# Tuning an antibody Fv against a bacterial YcgL domain-containing protein

The target is a bacterial YcgL domain-containing protein, possibly a single domain of it: MQIDIYKSTKNGNKYLSVPVGTKVTELNLPEDIDPDILTLSPFKTRVKLDPNKPRVALDQEDVIRQIEKNGYAVHAAKIEITIGAGSSPRK

The starting design is an antibody Fv: VH: EVQLQQSGAELVRPGASVKLSCTTSGFIFSEAEMHWVKQRPEQGLEWIGRLDVYDDDTKYDPKFQGKATITVDTSSNTAYLHLSSLTSEDTAVYYCDGEPDLSDLEYWGPGTSVTVSS VL: DIVMTQSPSSLTVTTGEKVTMTCKSSQSLDYKGVNPDELTWYQQKPGQSPKLLIYWASTRYSGVPDRFTGSGSGTDFTLSISGVQAEDLAVYYCQNSGEDQHTFGAGTKLELK

In silico complex, binder last:
């Protein structure tokens, strides 16, 4: 699966991901959607997702599930899991 | 702190091969995208190619097909550029450029000078 | 193959002036109509590695001063520097940042008088 990722202009830790080439302006978002994802800038294109090959930067299984269910995924970056040798994320 | 360290200057004969290295620290290399760029003396930048470390996918400029090969060693966080059948046209500075996975960030190495001389 | 054509090849200006340089691609850089275009600008100062200035045609990289402005779409792109400063002496390169080829333009050299 390949996706395009958009970043919220209001909160840089929030993202909207869609299948490659989807026009975000044409999505039927629910009325109660997180308002921070209504203003977006492009972030990354043609990102390859493989559920059998995890990423540190992104929860791919969750993103894939949301896209298969809804046609889009709302998520945050997964950035602190491997910082520091042998220690838990610090937050 | 992010660092890219490139191997030292090379003096090589025509027809030889050379393998340049770019060792990274301060970002997750196993999911990064590594690019190589050529710059001949007093000339512009030429993109050679890139390797996506996540899936080992490579892309090259057609001018460098058969000339350049990009590889990585994830155990040492190092990208390599192999140049074969060297000629005087290969005399240049070679830069590595690292893009951490899913970030706006980009980091350039200091460059490696290669001189091909008879 | 996409050819990136920059003009002019060089500029000589005084500090405080506005400069404008252009980059034209041989093919549209539009990504499936979902904009903005995948066009990148780099700055290379003498004796240094290139530095990212602008990506997505108009987005400034972290730490890039507001005097640098990228604009344009499709095949025609512009980099402007308002109020040029001494530290802006460099060669400026545009690059197609699309999927298949990341072709650089030949560069525009900025010099101060």
């Amino acid at each position: 699966m390949q996706i395009d990722i958009y970043k919220s202009t209001k909160n840089g830790n929030k993202y909207l991901s869609v299948p490659v080439g989807t026009k975000v302006t044409e999505l039927n978002l629910p009325e109660d959607i997180d308002p921070d994802i209504l203003t977006l800038s492009p972030f990354k294109t043609r990102v390859k997702l493989d559920p059998n090959k995890p990423r540190v930067a992104l929860d791919q299984e969750d993103v894939i599930r949301q896209i298969e269910k809804n046609g889009y995924a709302v998520h945050a970056a997964k950035i602190e899991i491997t910082i520091g040798a042998g220690s838990s994320p610090r937050k | 702190e992010v660092q890219l360290q490139q191997s030292g200057a090379e003096l090589v004969r025509p027809g030889a091969s050379v393998k340049l290295s770019c060792t990274t620290s301060g970002f997750i290399f196993s999911e990064a995208e590594m690019h190589w760029v050529k710059q001949r003396p007093e000339q512009g930048l030429e993109w050679i190619g890139r390797l996506d470390v996540y899936d080992d996918d490579t892309k090259y400029d057609p001018k460098f097909q058969g000339k350049a090969t990009i590889t990585v060693d994830t155990s040492s966080n190092t990208a390599y550029l192999h140049l074969s059948s060297l000629t005087s046209e290969d005399t240049a500075v070679y830069y590595c450029d690292g893009e951490p996975d899913l970030s706006d960030l980009e980091y350039w190495g200091p460059g490696t000078s290669v001189t091909v001389s008879s | 193959d996409i050819v990136m054509t920059q003009s002019p090849s060089s500029l000589t200006v005084t500090t405080g002036e506005k400069v404008t340089m252009t980059c034209k691609s041989s093919q549209s850089l539009d990504y499936k109509g979902v904009n903005p275009d995948e066009l990148t600008w780099y700055q290379q100062k003498p004796g240094q590695s290139p530095k990212l200035l602008i990506y997505w045609a108009s987005t400034r990289y972290s730490g890039v001063p507001d005097r640098f402005t990228g604009s344009g779409s499709g095949t025609d792109f512009t980099l402007s520097i308002s109020g040029v400063q001494a530290e802006d002496l460099a060669v400026y390169y545009c690059q197609n940042s699309g999927e298949d080829q990341h072709t650089f333009g030949a560069g525009t050299k900025l010099e101060l008088k």

Residues are numbered sequentially along each chain. All structures and outcomes here are computed by comparing predicted interfaces, not measured.

The Fv sits across the target's P42–K48 strand and K53–L58 loop. From CDR-H3, heavy-chain L102 nestles between the two, while acidic heavy-chain residues pair with target K7, K48 and R55. The light chain covers target P42, T45, R46 and nearby D4. Each mutant is compared with its parent, the best design so far.

## Light-chain Y31F

Light-chain Y31, in CDR-L1, hydrogen-bonds to target D4 and lies against D4, T45 and R46. The predicted effect of Y31F on binding is detrimental. F31 holds no steady contact and the pose shifts, suggesting that the hydroxyl anchors the ring.

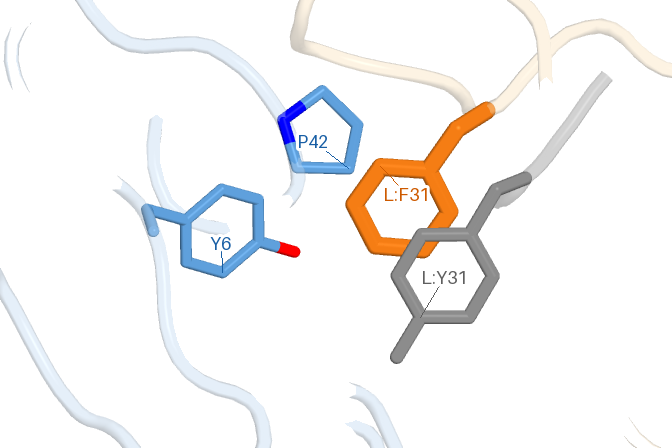
Light-chain Y31F near target Y6 and P42, with the old binder overlaid on the new pose; in all close-ups the old side chain is gray, the new one orange and target residues blue. Throughout, dashed lines are the polar contacts of just the one model drawn; some don't hold up in repeat predictions, and the text doesn't count them.

## Heavy-chain E31L+D104E and light-chain Y31F

Heavy-chain E31, in CDR-H1, rests on target R55 and V56 and hydrogen-bonds to the backbone of V56 and A57. Heavy-chain D104 pairs with target K7 and touches F43, while light-chain Y31 bonds to target D4.

The prediction is reduced binding. L31 keeps the packing but cannot make the hydrogen bonds, E104 preserves the old contacts, and F31 again disengages. Either loss could explain the result.

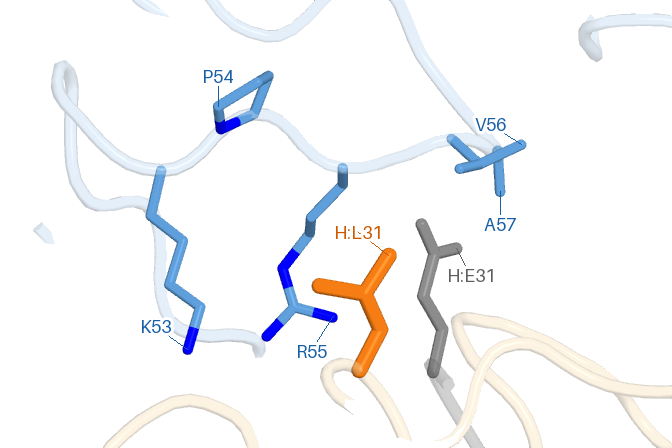
Heavy-chain E31L beside target K53–A57.

## Heavy-chain E31D and light-chain E38W

Heavy-chain E31 grips the target loop around V56. Light-chain E38 hydrogen-bonds to target T45 and forms a salt bridge with R46.

Under these changes, predicted affinity moves downward. The shorter D31 retains only the V56 backbone bond, and W38 trades polar bonds for packing on P42 and T45. The pose shifts, and heavy-chain D55 and D57 lose their salt bridges to target K48. Both reach and charge may matter.

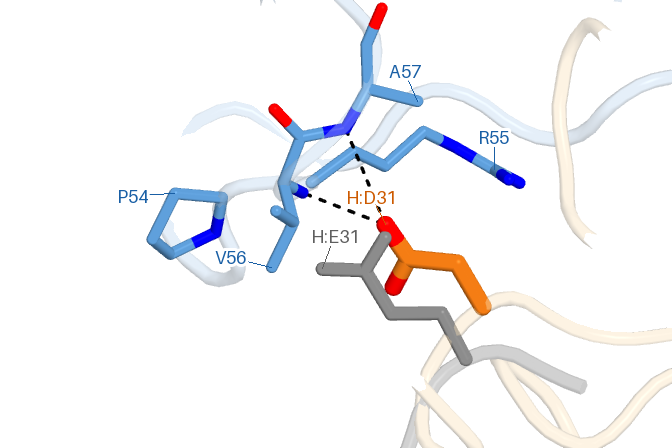
Heavy-chain E31D beside target P54–A57.

## Heavy-chain I28Q+Y54D+S103M

Heavy-chain I28 touches target V56, and S103 bonds through its backbone to target K44. Y54, in CDR-H2, lies against target K53 and R55 and hydrogen-bonds to K53 and Q60.

This mutant brings a predicted loss of affinity. In a shifted pose, Q28 and D54 only graze the target, although M103 keeps the backbone bond and reaches target I81. An acid seems a poor substitute for the tyrosine's broad face, even beside basic residues.

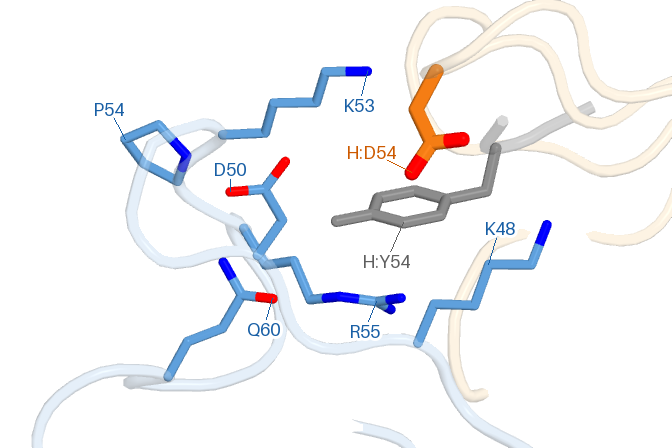
Heavy-chain Y54D with target K48, D50, K53–R55 and Q60.

## Light-chain E38F

Light-chain E38, the partner of target T45 and R46, now changes alone. The mutant is predicted to bind less strongly than the parent. F38 touches T45 but makes neither polar bond. Together with the tryptophan mutant, this suggests that aromatic packing cannot replace the carboxylate.

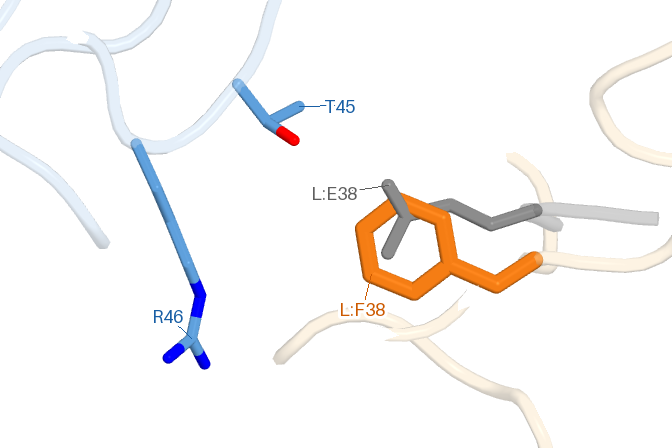
Light-chain E38F beside target T45 and R46.

## Light-chain Y31D

Aspartate replaces the light-chain tyrosine that spans target D4, T45 and R46. With Y31D, the modelled complex seems more loosely bound. D31 finds no lasting contact, though light-chain N35 picks up a hydrogen bond to D4. Aspartate is probably too short, and it shares D4's charge.

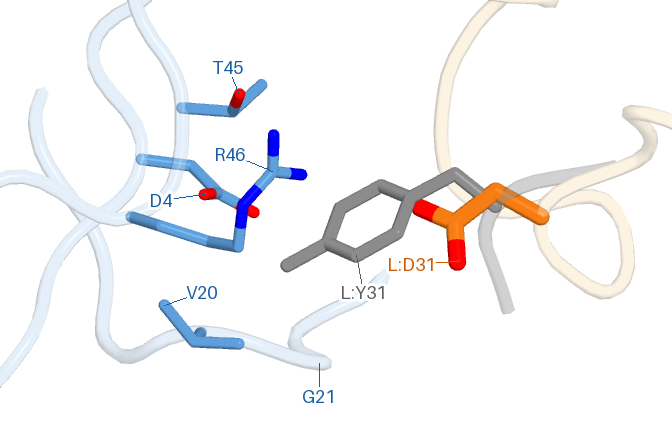
Light-chain Y31D with target D4, V20, G21, T45 and R46.

## Heavy-chain Y54F+D104T and light-chain Y31G

In the parent, heavy-chain Y54 bonds to target K53 and Q60, heavy-chain D104 to K7, and light-chain Y31 to D4.

The predicted effect is strongly detrimental. T104 loses the salt bridge, G31 scarcely reaches R46, and a shifted pose puts F54 against target F43, K44 and A57. Removing several polar anchors at once probably leaves little to hold the original orientation.

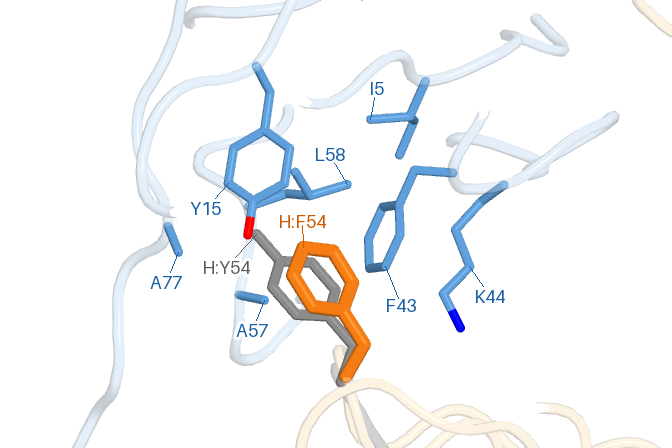
Heavy-chain Y54F near target I5, Y15, F43, K44, A57 and L58, with the old binder overlaid on the new pose.

## Light-chain Y31L

Leucine takes the place of light-chain Y31, which meets target D4, T45 and R46. The computed call is weaker binding. L31 makes no stable contact. Like the other replacements, it lacks a hydroxyl on a long, rigid side chain, apparently the combination this site needs.

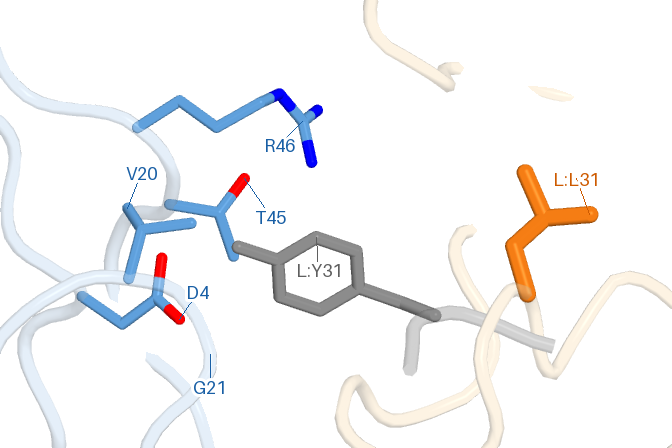
Light-chain Y31L with target D4, V20, G21, T45 and R46.

## Heavy-chain D104E+L105D

In CDR-H3, heavy-chain D104 meets target K7 and F43, while L105 has no steady contact. Under this pair of changes, predicted affinity rises, and the mutant becomes the parent.

E104 keeps both contacts, and D105 stays off the target. Heavy-chain D52 and Y54 now engage target K48, although heavy-chain R50 brings a like charge near it and L102 loses target I5 and V47. Glutamate's reach or the added negative charge may suit this basic surface, but the two changes cannot be separated.

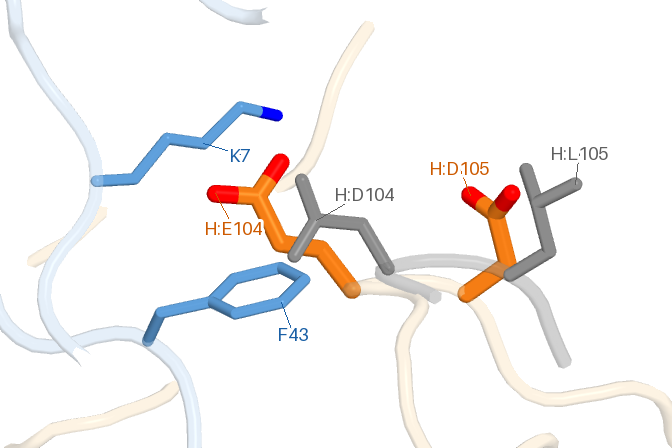
Heavy-chain D104E+L105D with target K7 and F43.

## Heavy-chain S30T and light-chain Y31F

Heavy-chain S30 has no steady contact, while light-chain Y31 still holds target D4, T45 and R46. The result is a large predicted loss of affinity.

Neither new residue engages, the pose shifts, and heavy-chain D52 loses its salt bridge to target K48. This fits the earlier cost of Y31F, though S30T may contribute.

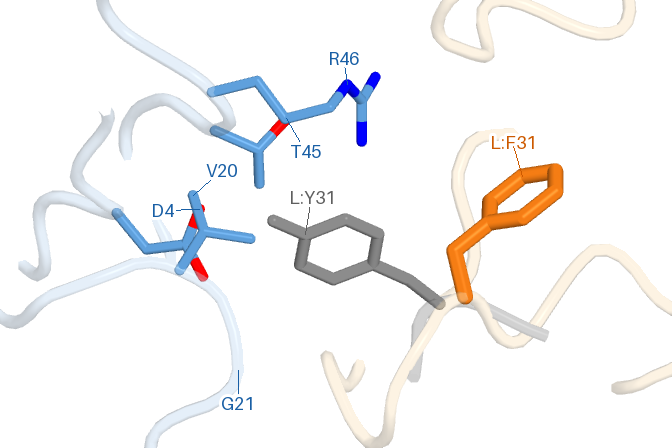
Light-chain Y31F with target D4, V20, G21, T45 and R46.

## Light-chain P36A

Light-chain P36, in CDR-L1, rests against target P42. The alanine mutant is predicted to bind more strongly than the parent and is carried forward.

A36 still touches P42. Light-chain W56 gains hydrogen bonds to the backbone of target P42 and F43, and heavy-chain L102 regains V47, while heavy-chain D52 and Y54 loosen their hold on K48. Removing the proline ring may let the light chain settle against the strand.

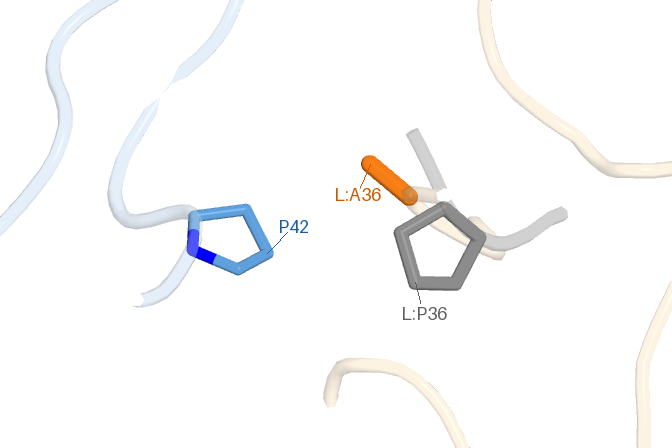
Light-chain P36A beside target P42.

## Heavy-chain G26F+D101Y

Heavy-chain G26 makes no steady contact, and D101 forms a salt bridge with target R55 beside A57. With these changes, the modelled complex seems about as tightly bound, so the parent stays.

The pose shifts. F26 brushes target I81–G84, and Y101 lies against V47, R55, A57 and L58. The added packing may roughly offset the lost salt bridge.

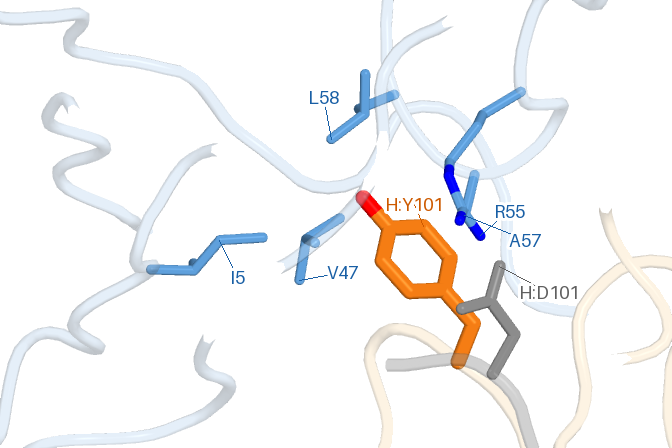
Heavy-chain D101Y with target I5, V47, R55, A57 and L58.

## Heavy-chain D52N+V53I and light-chain K32E

Heavy-chain D52 only grazes target K48, and V53 has no steady contact. Light-chain K32 touches target V20 and G21. The predicted effect on binding is favorable, and this mutant becomes the parent.

N52 makes no steady contact, and I53 just reaches target K53. E32 hydrogen-bonds to the G21 backbone despite the like charge of nearby D4, and light-chain V34 gains packing on target Y6, V24 and T25. A better-seated CDR-L1 is a plausible cause, but no change is tested alone.

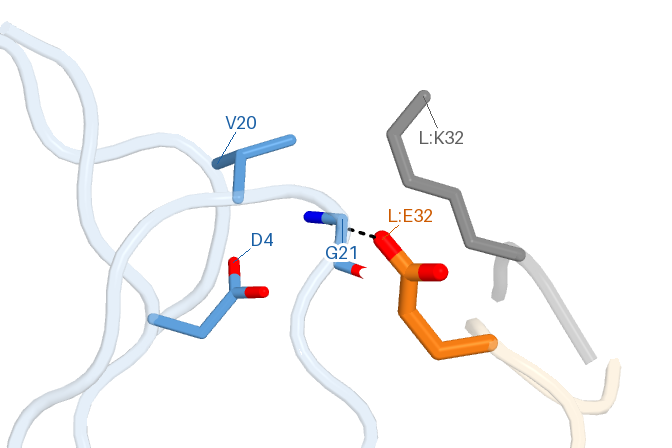
Light-chain K32E with target D4, V20 and G21.

## Heavy-chain Y54S+L102V

Heavy-chain Y54 contacts target K53, R55 and Q60, while L102 sits among target I5, K44, V47, A57 and L58. The prediction is reduced binding.

S54 keeps only a backbone bond to K53, and V102 touches only A57. Both smaller side chains probably leave space unfilled.

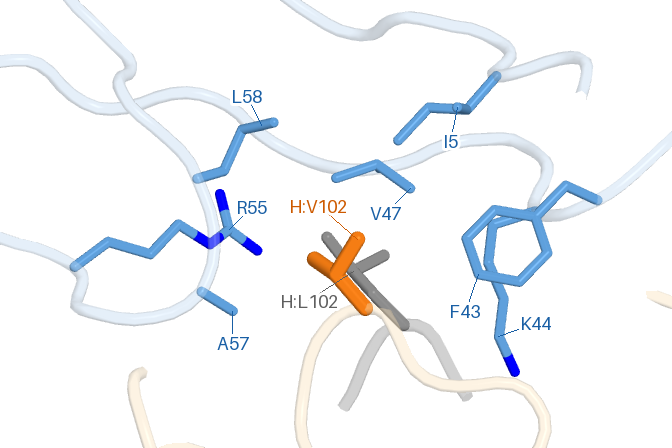
Heavy-chain L102V with target I5, F43, K44, V47, R55, A57 and L58.

## Heavy-chain Y54E+L102Y

The same heavy-chain pair changes: Y54 on the target's K53–R55 stretch, and L102 in the largely hydrophobic pocket. Predicted affinity falls sharply.

E54 merely rests on R55. Y102 reaches target Y15, F43 and A77 and hydrogen-bonds to H75, but leaves K44 and V47. Light-chain W56 also loses its backbone bond to target F43. The bulky ring may disturb the fit, though losing Y54 could explain much of the drop.

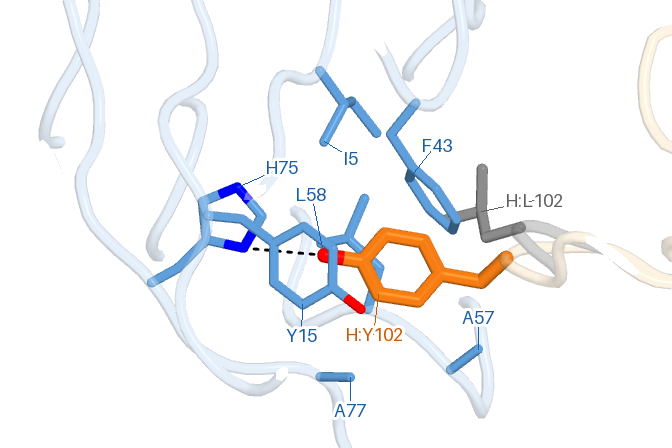
Heavy-chain L102Y with target I5, Y15, F43, A57, L58, H75 and A77.

## Heavy-chain E31I+Y54I+D55R

Heavy-chain E31 holds target R55 and V56, Y54 meets K53, R55 and Q60, and D55 touches K48. This mutant is predicted to bind less strongly than the parent.

The pose shifts, I31 disengages and I54 makes only glancing contact. The new arginine bonds to the backbone of target R46 and lies against K48. Lost hydrogen bonds and positive charge on a basic surface are both plausible costs.

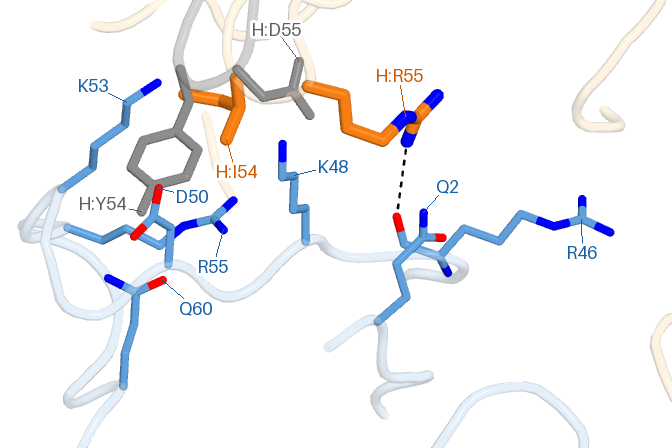
Heavy-chain Y54I+D55R with target Q2, R46, K48, D50, K53, R55 and Q60.

## The final design

The best design carries heavy-chain D52N+V53I+D104E+L105D and light-chain K32E+P36A. Its interface is modelled with confidence, and its predicted binding is far better than that of the start.

Final sequence: VH: EVQLQQSGAELVRPGASVKLSCTTSGFIFSEAEMHWVKQRPEQGLEWIGRLNIYDDDTKYDPKFQGKATITVDTSSNTAYLHLSSLTSEDTAVYYCDGEPDLSEDEYWGPGTSVTVSS VL: DIVMTQSPSSLTVTTGEKVTMTCKSSQSLDYEGVNADELTWYQQKPGQSPKLLIYWASTRYSGVPDRFTGSGSGTDFTLSISGVQAEDLAVYYCQNSGEDQHTFGAGTKLELK

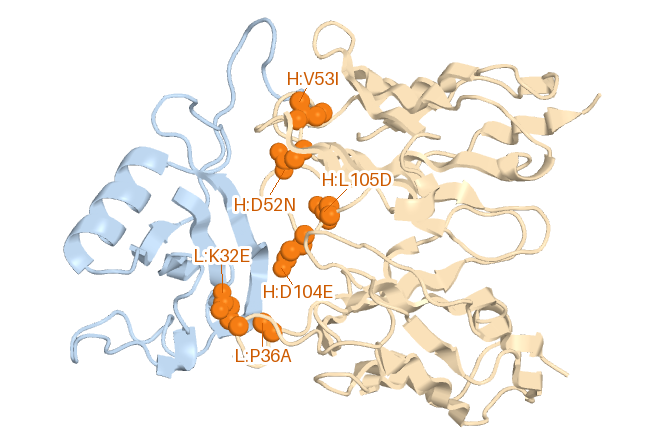
The final complex, with the target pale blue, the binder pale orange and side chains that differ from the start as orange spheres.

## What this target wants from a binder

The predictions favor acidic partners for the target's basic residues: light-chain E38 and E99 at R46, heavy-chain E104 at K7 and heavy-chain D57 at K48. Heavy-chain D101 pairs with target R55, though a mutant with tyrosine there fares about equally.

The clearest preferences, from single changes, lie in the light chain: tyrosine at 31, glutamate at 38 and alanine over proline at 36. Light-chain V34 and W56 add packing. Combined changes also point to keeping heavy-chain E31 for the target's V56 backbone, Y54 for its K53–R55 stretch and L102 for the hydrophobic pocket.

The predictions argue against removing the tyrosine hydroxyls, putting an aromatic at light-chain 38, or shrinking or enlarging heavy-chain L102. They favor keeping these anchors and adjusting the loop residues around them.